# A tyrosine beside a nonpolar surface: a minibinder for a cullin neddylation protein

A tyrosine, with a ring to pack against and a hydroxyl to share hydrogen bonds, stands at one side of a helical site on the Defective in cullin neddylation protein of *Panagrolaimus davidi*. The starting design, a 64-residue minibinder, meets this site with three helices.

Target sequence (possibly a single domain): MNELTKFMKNSASQIKDPESFKEFYNFSFDYAKPLRTTGLDLLTAIAYWKIIFVKNQRVDKWISFLEKEEKRGVTKDEWKIFLDFLNTVKEDFSNYDPEDAWPVRIDDFVDFCKESC

Starting binder: SKSTKRAVAIAIFARALRDEGLPPEFKEFAREYKKSLPKNGEESIIETGRFILLALYKVYKKKQ

Backbone model:
Amino acid sequence: MNELTKFMKNSASQIKDPESFKEFYNFSFDYAKPLRTTGLDLLTAIAYWKIIFVKNQRVDKWISFLEKEEKRGVTKDEWKIFLDFLNTVKEDFSNYDPEDAWPVRIDDFVDFCKESC
Amino acid sequence: SKSTKRAVAIAIFARALRDEGLPPEFKEFAREYKKSLPKNGEESIIETGRFILLALYKVYKKKQ
């Protein structure tokens, strides 16, 4: 068996530990971001979210929201907060509080989900 | 889909081919895969991009 092919198959399932996944997630933004910029253009951010998350319906909805409603890029703070949102807010939004310090973009996403979900 | 294919090609494959720290076998793989991009579907390109990104992350972790 080709060693590279074996590595490819194993890599798809390597990061299951939440702390290690968070490191990989944040590394990905830093790697993707061009030097001397403060953020990531939207198309590149979407491509990386598709790469990082495997079969994640909530991320798919997030990407759909961004493609319909947004054209501006993504800051490092927004990138980090999105993972926090995924890990802490339930899919039925029962623990979502609009008075918490979520970015406006996240508040708008929740509204989008409630209207079309 | 053309948007996603182009974004992955630029953001992962082109970047990886310029990365001095990526081992040569991964560079050769990325170079060969890039030749077949027009034939490959979006899912295949995303999965291959994930493989390259994970390899880059492992190189980064070894330097920590």
């Amino acid at each position: 068996m080709n060693e590279l092919t074996k590595f490819m198959k194993n890599s798809a399932s390597q990061i299951k530990d939440p702390e290690s996944f968070k490191e990989f997630y944040n590394f990905s933004f830093d790697y993707a971001k061009p030097l001397r910029t403060t953020g990531l253009d939207l198309l590149t951010a979407i491509a990386y979210w598709k790469i990082i998350f495997v079969k994640n319906q909530r991320v798919d909805k997030w990407i759909s929201f961004l493609e319909k409603e947004e054209k501006r890029g993504v800051t490092k703070d927004e990138w980090k907060i999105f993972l926090d949102f995924l890990n802490t807010v339930k899919e039925d939004f029962s623990n979502y509080d609009p008075e918490d310090a979520w970015p406006v973009r996240i508040d708008d996403f929740v509204d989008f989900c409630k209207e079309s979900c | 889909s053309k948007s996603t294919k182009r974004a992955v090609a630029i953001a992962i494959f082109a970047r990886a081919l310029r990365d001095e720290g990526l081992p040569p076998e991964f560079k050769e793989f990325a170079r060969e895969y890039k030749k077949s991009l027009p034939k490959n579907g979006e899912e295949s390109i995303i999965e291959t991009g994930r493989f390259i990104l994970l390899a880059l992350y492992k190189v980064y972790k070894k330097k920590q």

The tyrosine is the target's Y31. It adjoins a nonpolar surface formed by target F24, F27, Y48 and I51, with charged E23 and K50 at the margins. Every complex described here is a model, and every binding outcome is computed from such models rather than measured.

Each step mutates the binder and is compared with the working design, the best found up to that point.

## Step 1: I46→L

Binder I46, in helix 3, lies against target K50 and I51. With leucine there, predicted affinity falls. L46 touches only I51, the binder shifts, and helix 1 loses its hydrogen bonds to target K50 and Y48. Moving the side-chain branch outward probably changes how this edge seats. The starting sequence remains the working design.

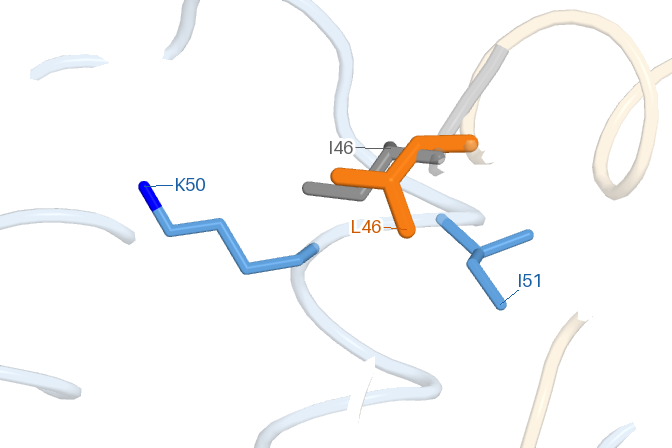
I46→L beside target K50 and I51, with the old side chain in gray, the new one in orange and target residues in blue. In every panel, a dashed line is a polar contact in that particular model; the description keeps to bonds found in a majority of the models.

## Step 2: L54→I

In the same helix, L54 contacts target S11, I15 and F24. The mutation is predicted to be tolerated, with no clear change in rank. Isoleucine keeps these partners and adds target A12, suggesting that either isomer covers the patch adequately. It is not adopted here.

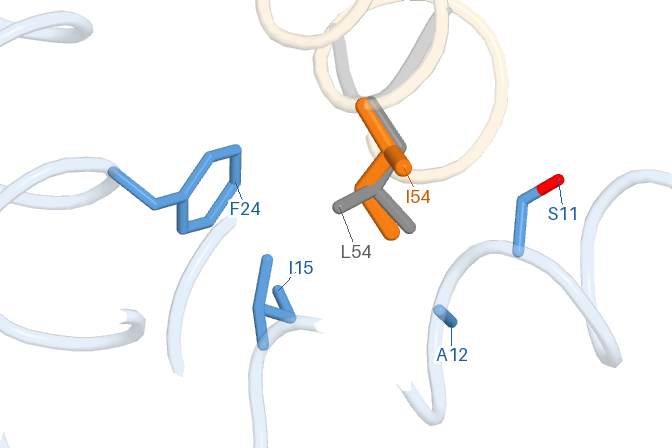
L54→I with target S11, A12, I15 and F24.

## Step 3: I12→L, E42→R, L53→V and Y60→F

Binder I12 and L53 both touch target Y48 and I51, and L53 also reaches F24. Binder E42 forms a salt bridge with target K50, while Y60 rests on target F27. Together the mutations bring a large predicted loss, and the model cannot place the binder reliably. Arginine could repel K50 and valine could leave a cavity, but neither effect is isolated. The set is dropped.

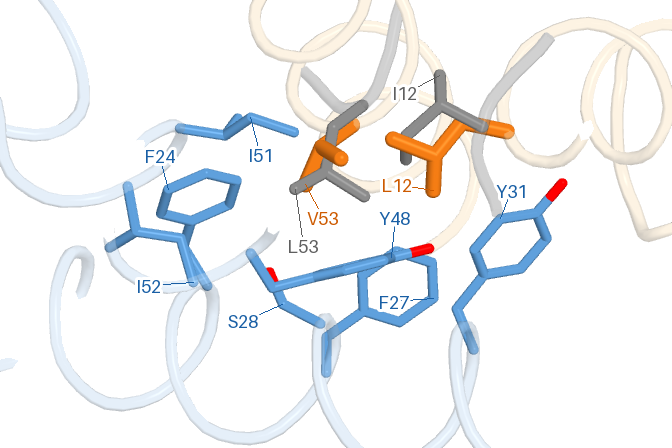
L53→V and I12→L near target F24, Y31, Y48 and I51.

## Step 4: Y33→F

Y33, in binder helix 2, has no lasting contact with the target. Predicted binding is weaker without its hydroxyl. F33 makes no steady contact either, yet binder I12 leaves target Y48 and I51, and binder D19 loses its hydrogen bond to target Y31. The effect seems indirect, perhaps acting through the binder's own fold. Tyrosine stays.

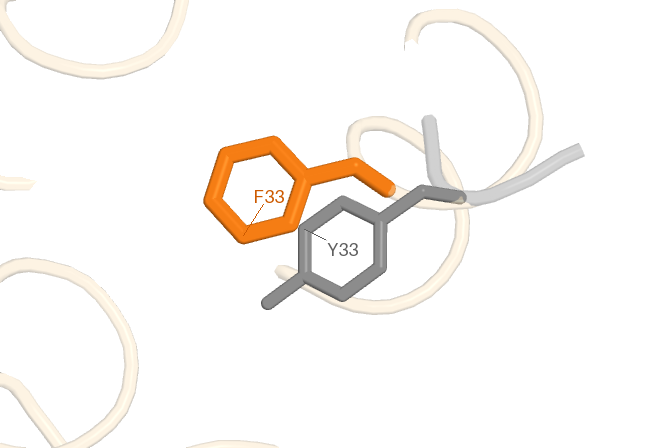
Y33→F, with no target residue close enough to show.

## Step 5: Y60→L

Near the end of helix 3, Y60 lies on target F27. The leucine variant ranks worse and is discarded. L60 touches both F27 and Y31 of the target, but binder D19 loses its hydrogen bond to Y31 and binder I12 leaves target Y48. A flat ring may suit this position better than a branched chain.

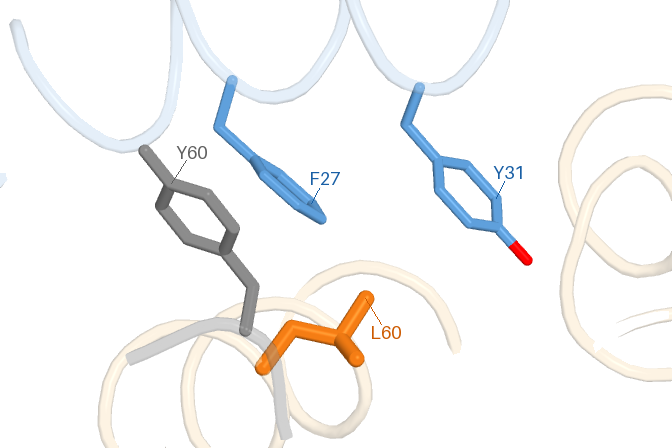
Y60→L with target F27 and Y31.

## Step 6: R15→Q, F29→I, R50→D and L56→A

Binder R15 and R50 hydrogen-bond to the target backbone, at Y31 and I51 respectively, and also lie against those residues. Binder F29 covers target L4 and M8, and L56 meets target F27 and Y31. Predicted affinity falls sharply, and no dependable pose emerges. Every replacement is smaller, and aspartate cannot donate arginine's hydrogen bond, so several supports may disappear at once. None is kept.

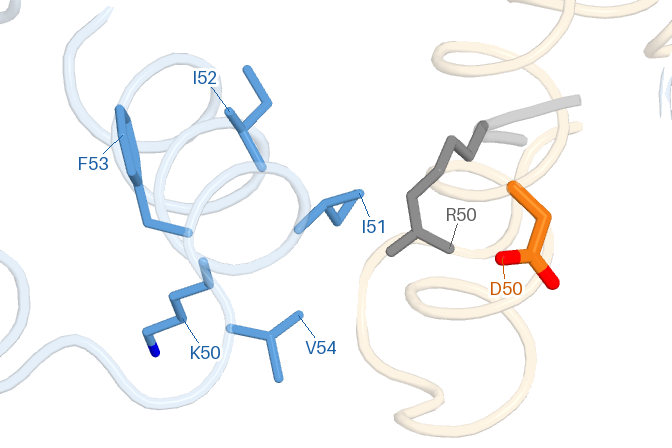
R50→D near target K50, I51, I52 and V54.

## Step 7: F29→L, F51→M, L56→E and K58→L

Binder F29 touches target L4 and M8, F51 shares M8, L56 contacts target F27 and Y31, and K58 lies along target F7. The combination is predicted to be damaging and is set aside. M51, E56 and L58 keep the old partners, with L58 adding target S11, but L29 loses M8 and helix 1 gives up hydrogen bonds. Removing neighboring aromatic rings may loosen the packing around M8.

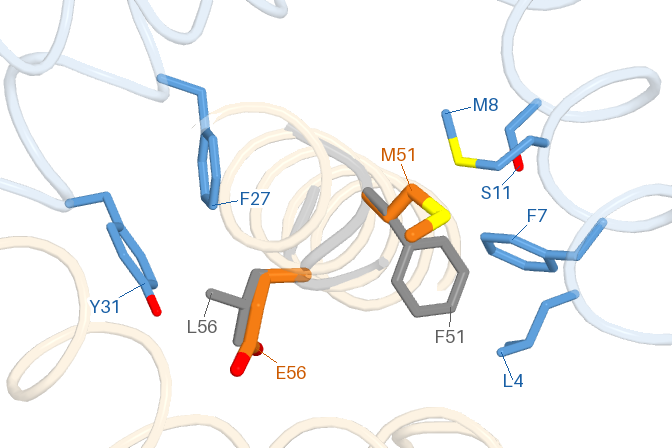
F51→M and L56→E with target F7, M8, F27 and Y31.

## Step 8: K5→I

K5, early in binder helix 1, has no steady partner on the target. Isoleucine gives a predicted gain. It settles on target A47 and I51, while binder T4 now meets target L43 and binder V8 meets target T44 and A47.

The hydrogen bonds from helix 1 to target K50 and Y48 are lost, so the new nonpolar packing apparently outweighs them. Removing a positive charge near K50 may also help. K5→I enters the working design.

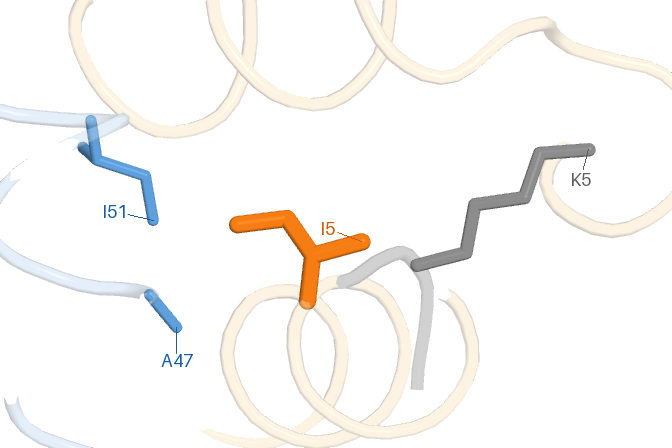
K5→I with target A47 and I51.

## Step 9: E25→D, I46→T, L53→Y and L56→V

In the updated complex, binder E25 touches target L4 and hydrogen-bonds to its backbone, and I46 lies on target K50. Binder L53 sits among target F24, Y31 and Y48, with L56 also on Y31. Predicted binding is far weaker, and the binder's placement becomes uncertain. Tyrosine may be too bulky for the space L53 fills, though the other mutations could contribute. All are abandoned.

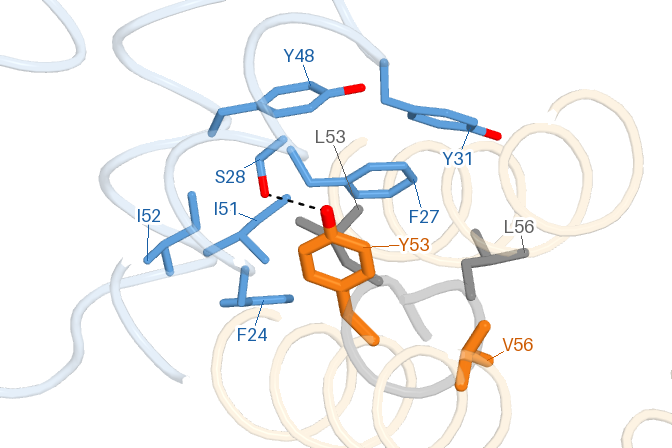
L53→Y and L56→V near target F24, F27, Y31 and Y48.

## Step 10: T4→K, I12→V, F26→I and L54→Y

Binder T4 touches target L43, and I12 touches target Y48. Binder F26 spans target E3, L4 and F7, while L54 covers target F7, S11, I15 and F24. Predicted affinity is essentially unchanged, so the working design stands. K4 and V12 retain their partners, I26 keeps only F7, and Y54 leaves F7 but hydrogen-bonds to target Q14. These positions seem accommodating, although gains and losses could be cancelling.

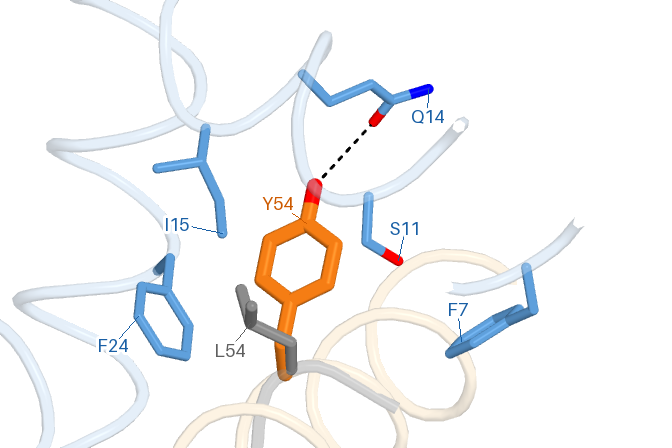
L54→Y with target F7, S11, Q14, I15 and F24.

## Step 11: V8→L

V8, in binder helix 1, fits against target T44, A47 and Y48. Leucine is predicted to be severely damaging. It loses T44, while binder I5 parts from target I51 and binder L54 from target F7 and S11. The longer side chain probably props the helix away from a close-fitting surface, disturbing distant contacts as well. Valine is retained.

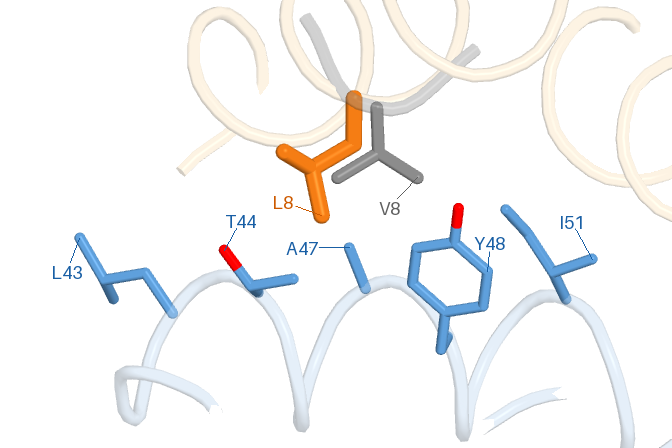
V8→L among target L43, T44, A47, Y48 and I51.

## Step 12: Y57→F

Y57, in helix 3, lies against target E23, F24 and F27 and donates a hydrogen bond to E23. The variant ranks about level with the working design and does not replace it. Phenylalanine preserves the packing without the hydrogen bond. The ring therefore seems to matter more than the hydroxyl, perhaps because water can satisfy the glutamate equally well.

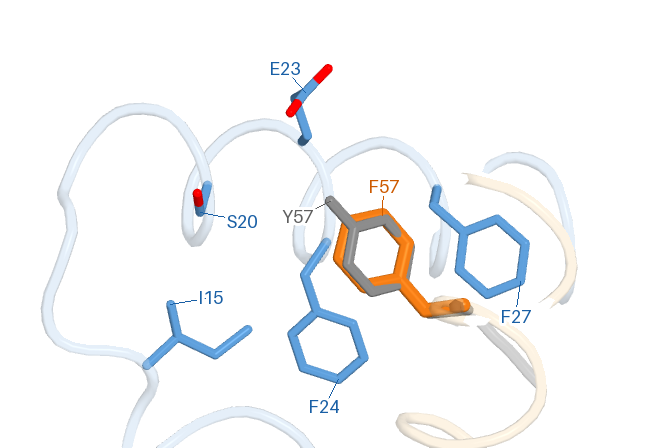
Y57→F with target I15, E23, F24 and F27.

## Step 13: F29→W

Binder F29, in helix 2, now touches only target L4. A large predicted loss follows its replacement. Tryptophan reaches target M8 as well, but binder I5 loses target I51 and binder L54 loses target F7 and S11, as in step 11. The larger ring may win its local contact by displacing the rest of the binder. Phenylalanine stays.

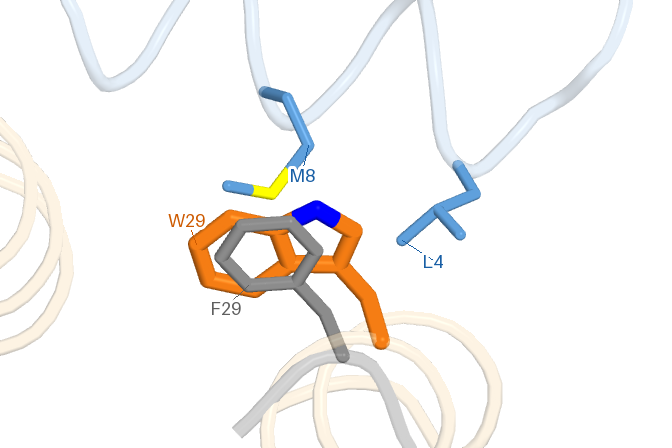
F29→W with target L4 and M8.

## Step 14: T48→I, L54→I, L56→E and Y57→F

All these positions lie in binder helix 3. T48 has no steady target contact, L54 covers target F7, S11, I15 and F24, and L56 touches target Y31. Binder Y57 meets target E23, F24 and F27, hydrogen-bonding to E23. Predicted affinity rises, and the whole set joins the working design.

I54 gives up F7, E56 spans target F27 and Y31, and F57 loses the hydrogen bond but adds target I15. Binder I48 still has no steady partner. No single mutation can take the credit: L54→I and Y57→F are each neutral alone, L56→E also appears in the losing set of step 7, and T48→I is untested alone. Helix 3 may simply seat better with the combination.

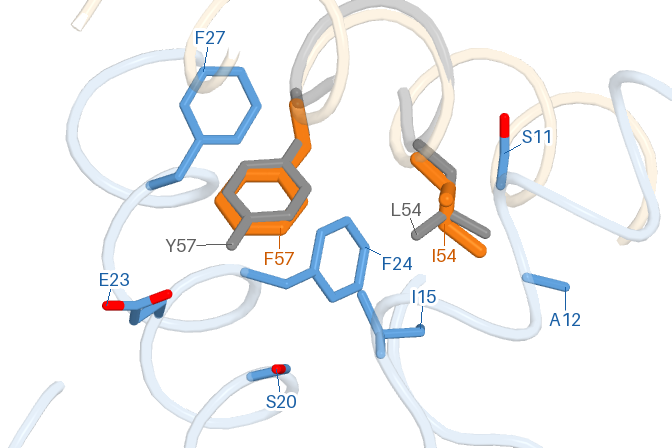
Y57→F and L54→I with target S11, I15, E23, F24 and F27.

## Step 15: S36→T

S36, in binder helix 2, makes no persistent target contact. With threonine, the design ranks worse, so serine remains. T36 also lacks a steady partner, and the only contact change is that binder F26 regains target F7. The contacts do not explain the predicted loss.

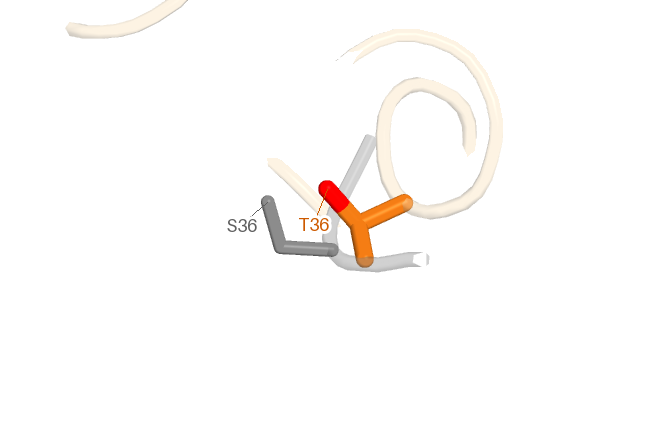
S36→T, with no target residue near enough to draw.

## Step 16: V8→I, E25→P, F29→L and K61→Y

Binder V8 touches target A47 and Y48, and F29 touches target L4. Binder E25 lies against the like-charged target E3, while K61 forms a salt bridge with target E23. Predicted binding is weaker, and the set is dropped. I8 adds target T44, P25 moves to target F7, L29 keeps L4, and Y61 only grazes E23. The lost salt bridge or extra bulk at position 8 may outweigh any relief of repulsion.

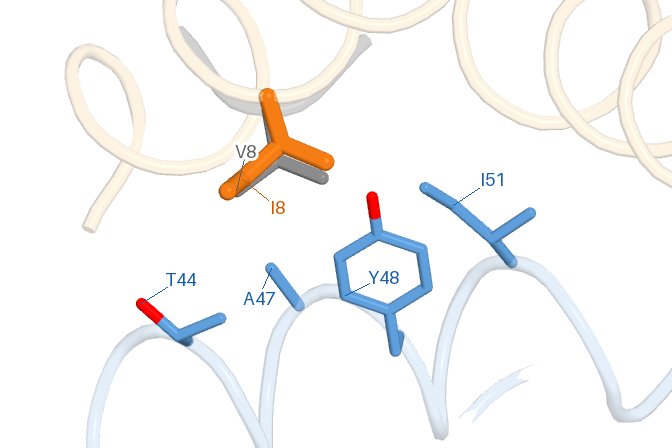
V8→I with target T44, A47, Y48 and I51.

## Step 17: V8→T, I46→Y, R50→I and Y60→I

Binder V8 rests on target A47 and Y48, I46 on target K50 and I51, and Y60 on target F27. Binder R50 contacts target I51 and V54 and hydrogen-bonds to the I51 backbone. Predicted affinity falls steeply, so none of these mutations is carried forward.

T8 adds target I51 and I60 keeps F27, but Y46 moves to target V54 and I50 to target F24 and I52. Losing the hydrogen bond and packing at I51 is a plausible cause, as is placing a hydroxyl in the nonpolar seat at position 8.

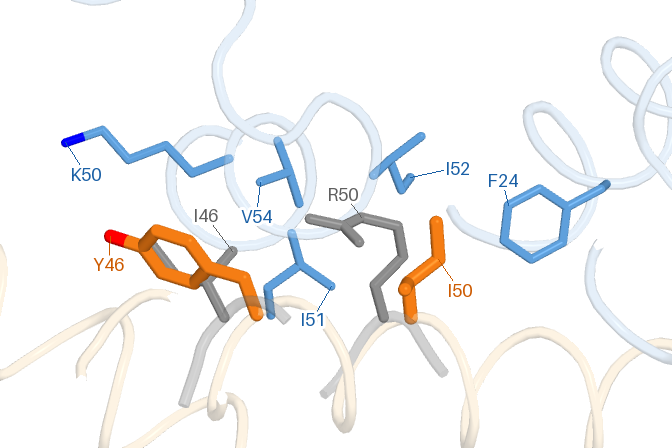
R50→I and I46→Y with target F24, K50, I51, I52 and V54.

## Step 18: L22→Q, F29→H, F51→H and L53→S

Binder L22, in a loop, just brushes target F7. Binder F29 touches target L4, F51 touches target M8, and L53 meets target F24, Y31 and Y48. The result is a predicted loss, leaving the working design as it is.

Q22 has no steady contact, H29 switches to target F7, and S53 retains only F24. H51 adds target F7 and S11 and a hydrogen bond to the target's A12 backbone. These additions probably cannot repay the loss of nonpolar surface.

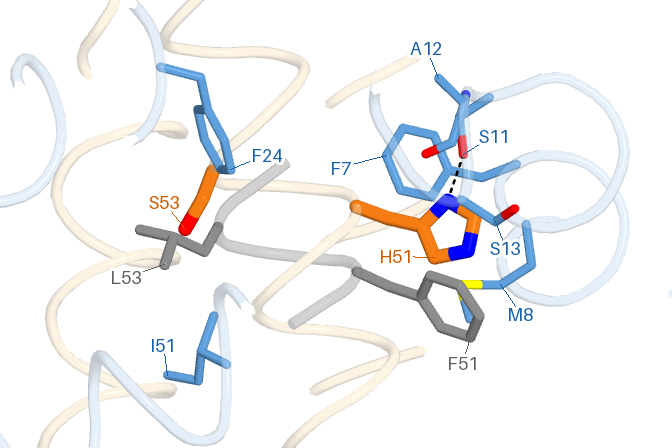
L53→S and F51→H with target F7, M8, S11, A12 and F24.

## Step 19: T4→V

T4, near the start of binder helix 1, touches target L43. Valine leaves predicted affinity about where it was and is not adopted. It keeps the L43 contact, as lysine does in step 10, suggesting that this edge position is fairly indifferent to polarity.

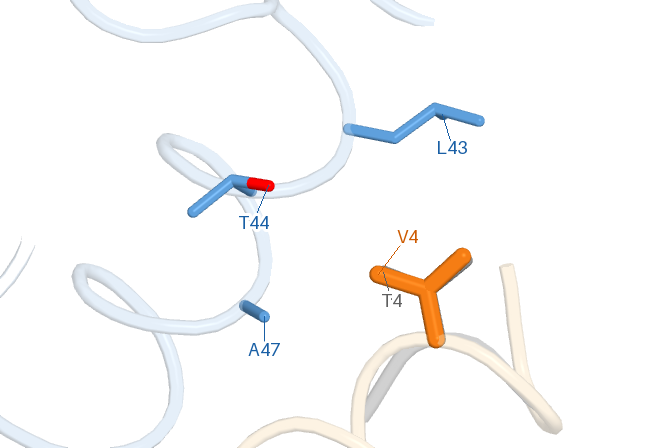
T4→V with target L43, T44 and A47.

## The resulting design

The best design overall comes from step 14 and carries K5→I, T48→I, L54→I, L56→E and Y57→F. Its predicted binding is far stronger than that of the start, and its interface is modeled with confidence.

Final binder: SKSTIRAVAIAIFARALRDEGLPPEFKEFAREYKKSLPKNGEESIIEIGRFILIAEFKVYKKKQ

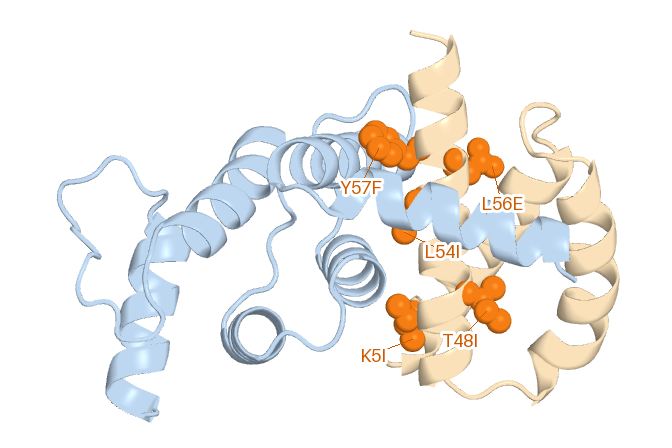
The whole final complex, with the target in pale blue, the binder in pale orange and side chains that differ from the start as orange spheres.

## What the predictions favor

On binder helix 1, the predictions favor a nonpolar side chain at position 5, against target A47 and I51, and a compact valine at position 8, against target A47 and Y48. Isoleucine at 5 is the only predicted gain traced to a single mutation.

Helix 3 carries most of the interface. The preferred design places binder L53 among target F24, Y31 and Y48, isoleucine at 54 over target I15 and F24, and aromatic rings at 57 and 60 against target F27. Isoleucine at 46 suits target K50 and I51, and in helix 2 phenylalanine at 29 suits target L4. Binder positions 4 and 54 allow some variety, and the hydroxyl at 57 appears dispensable.

The preferred design also keeps binder R15 and R50 hydrogen-bonded to the target backbone, and binder K61 paired with target E23. The evidence for these, as for L53, comes only from grouped mutations.

The predictions argue against extra bulk at binder positions 8 and 29, against leucine at 46 or 60, and, less directly, against shrinking or enlarging L53. They also caution against assuming that residues off the interface, such as binder Y33 and S36, are free to change.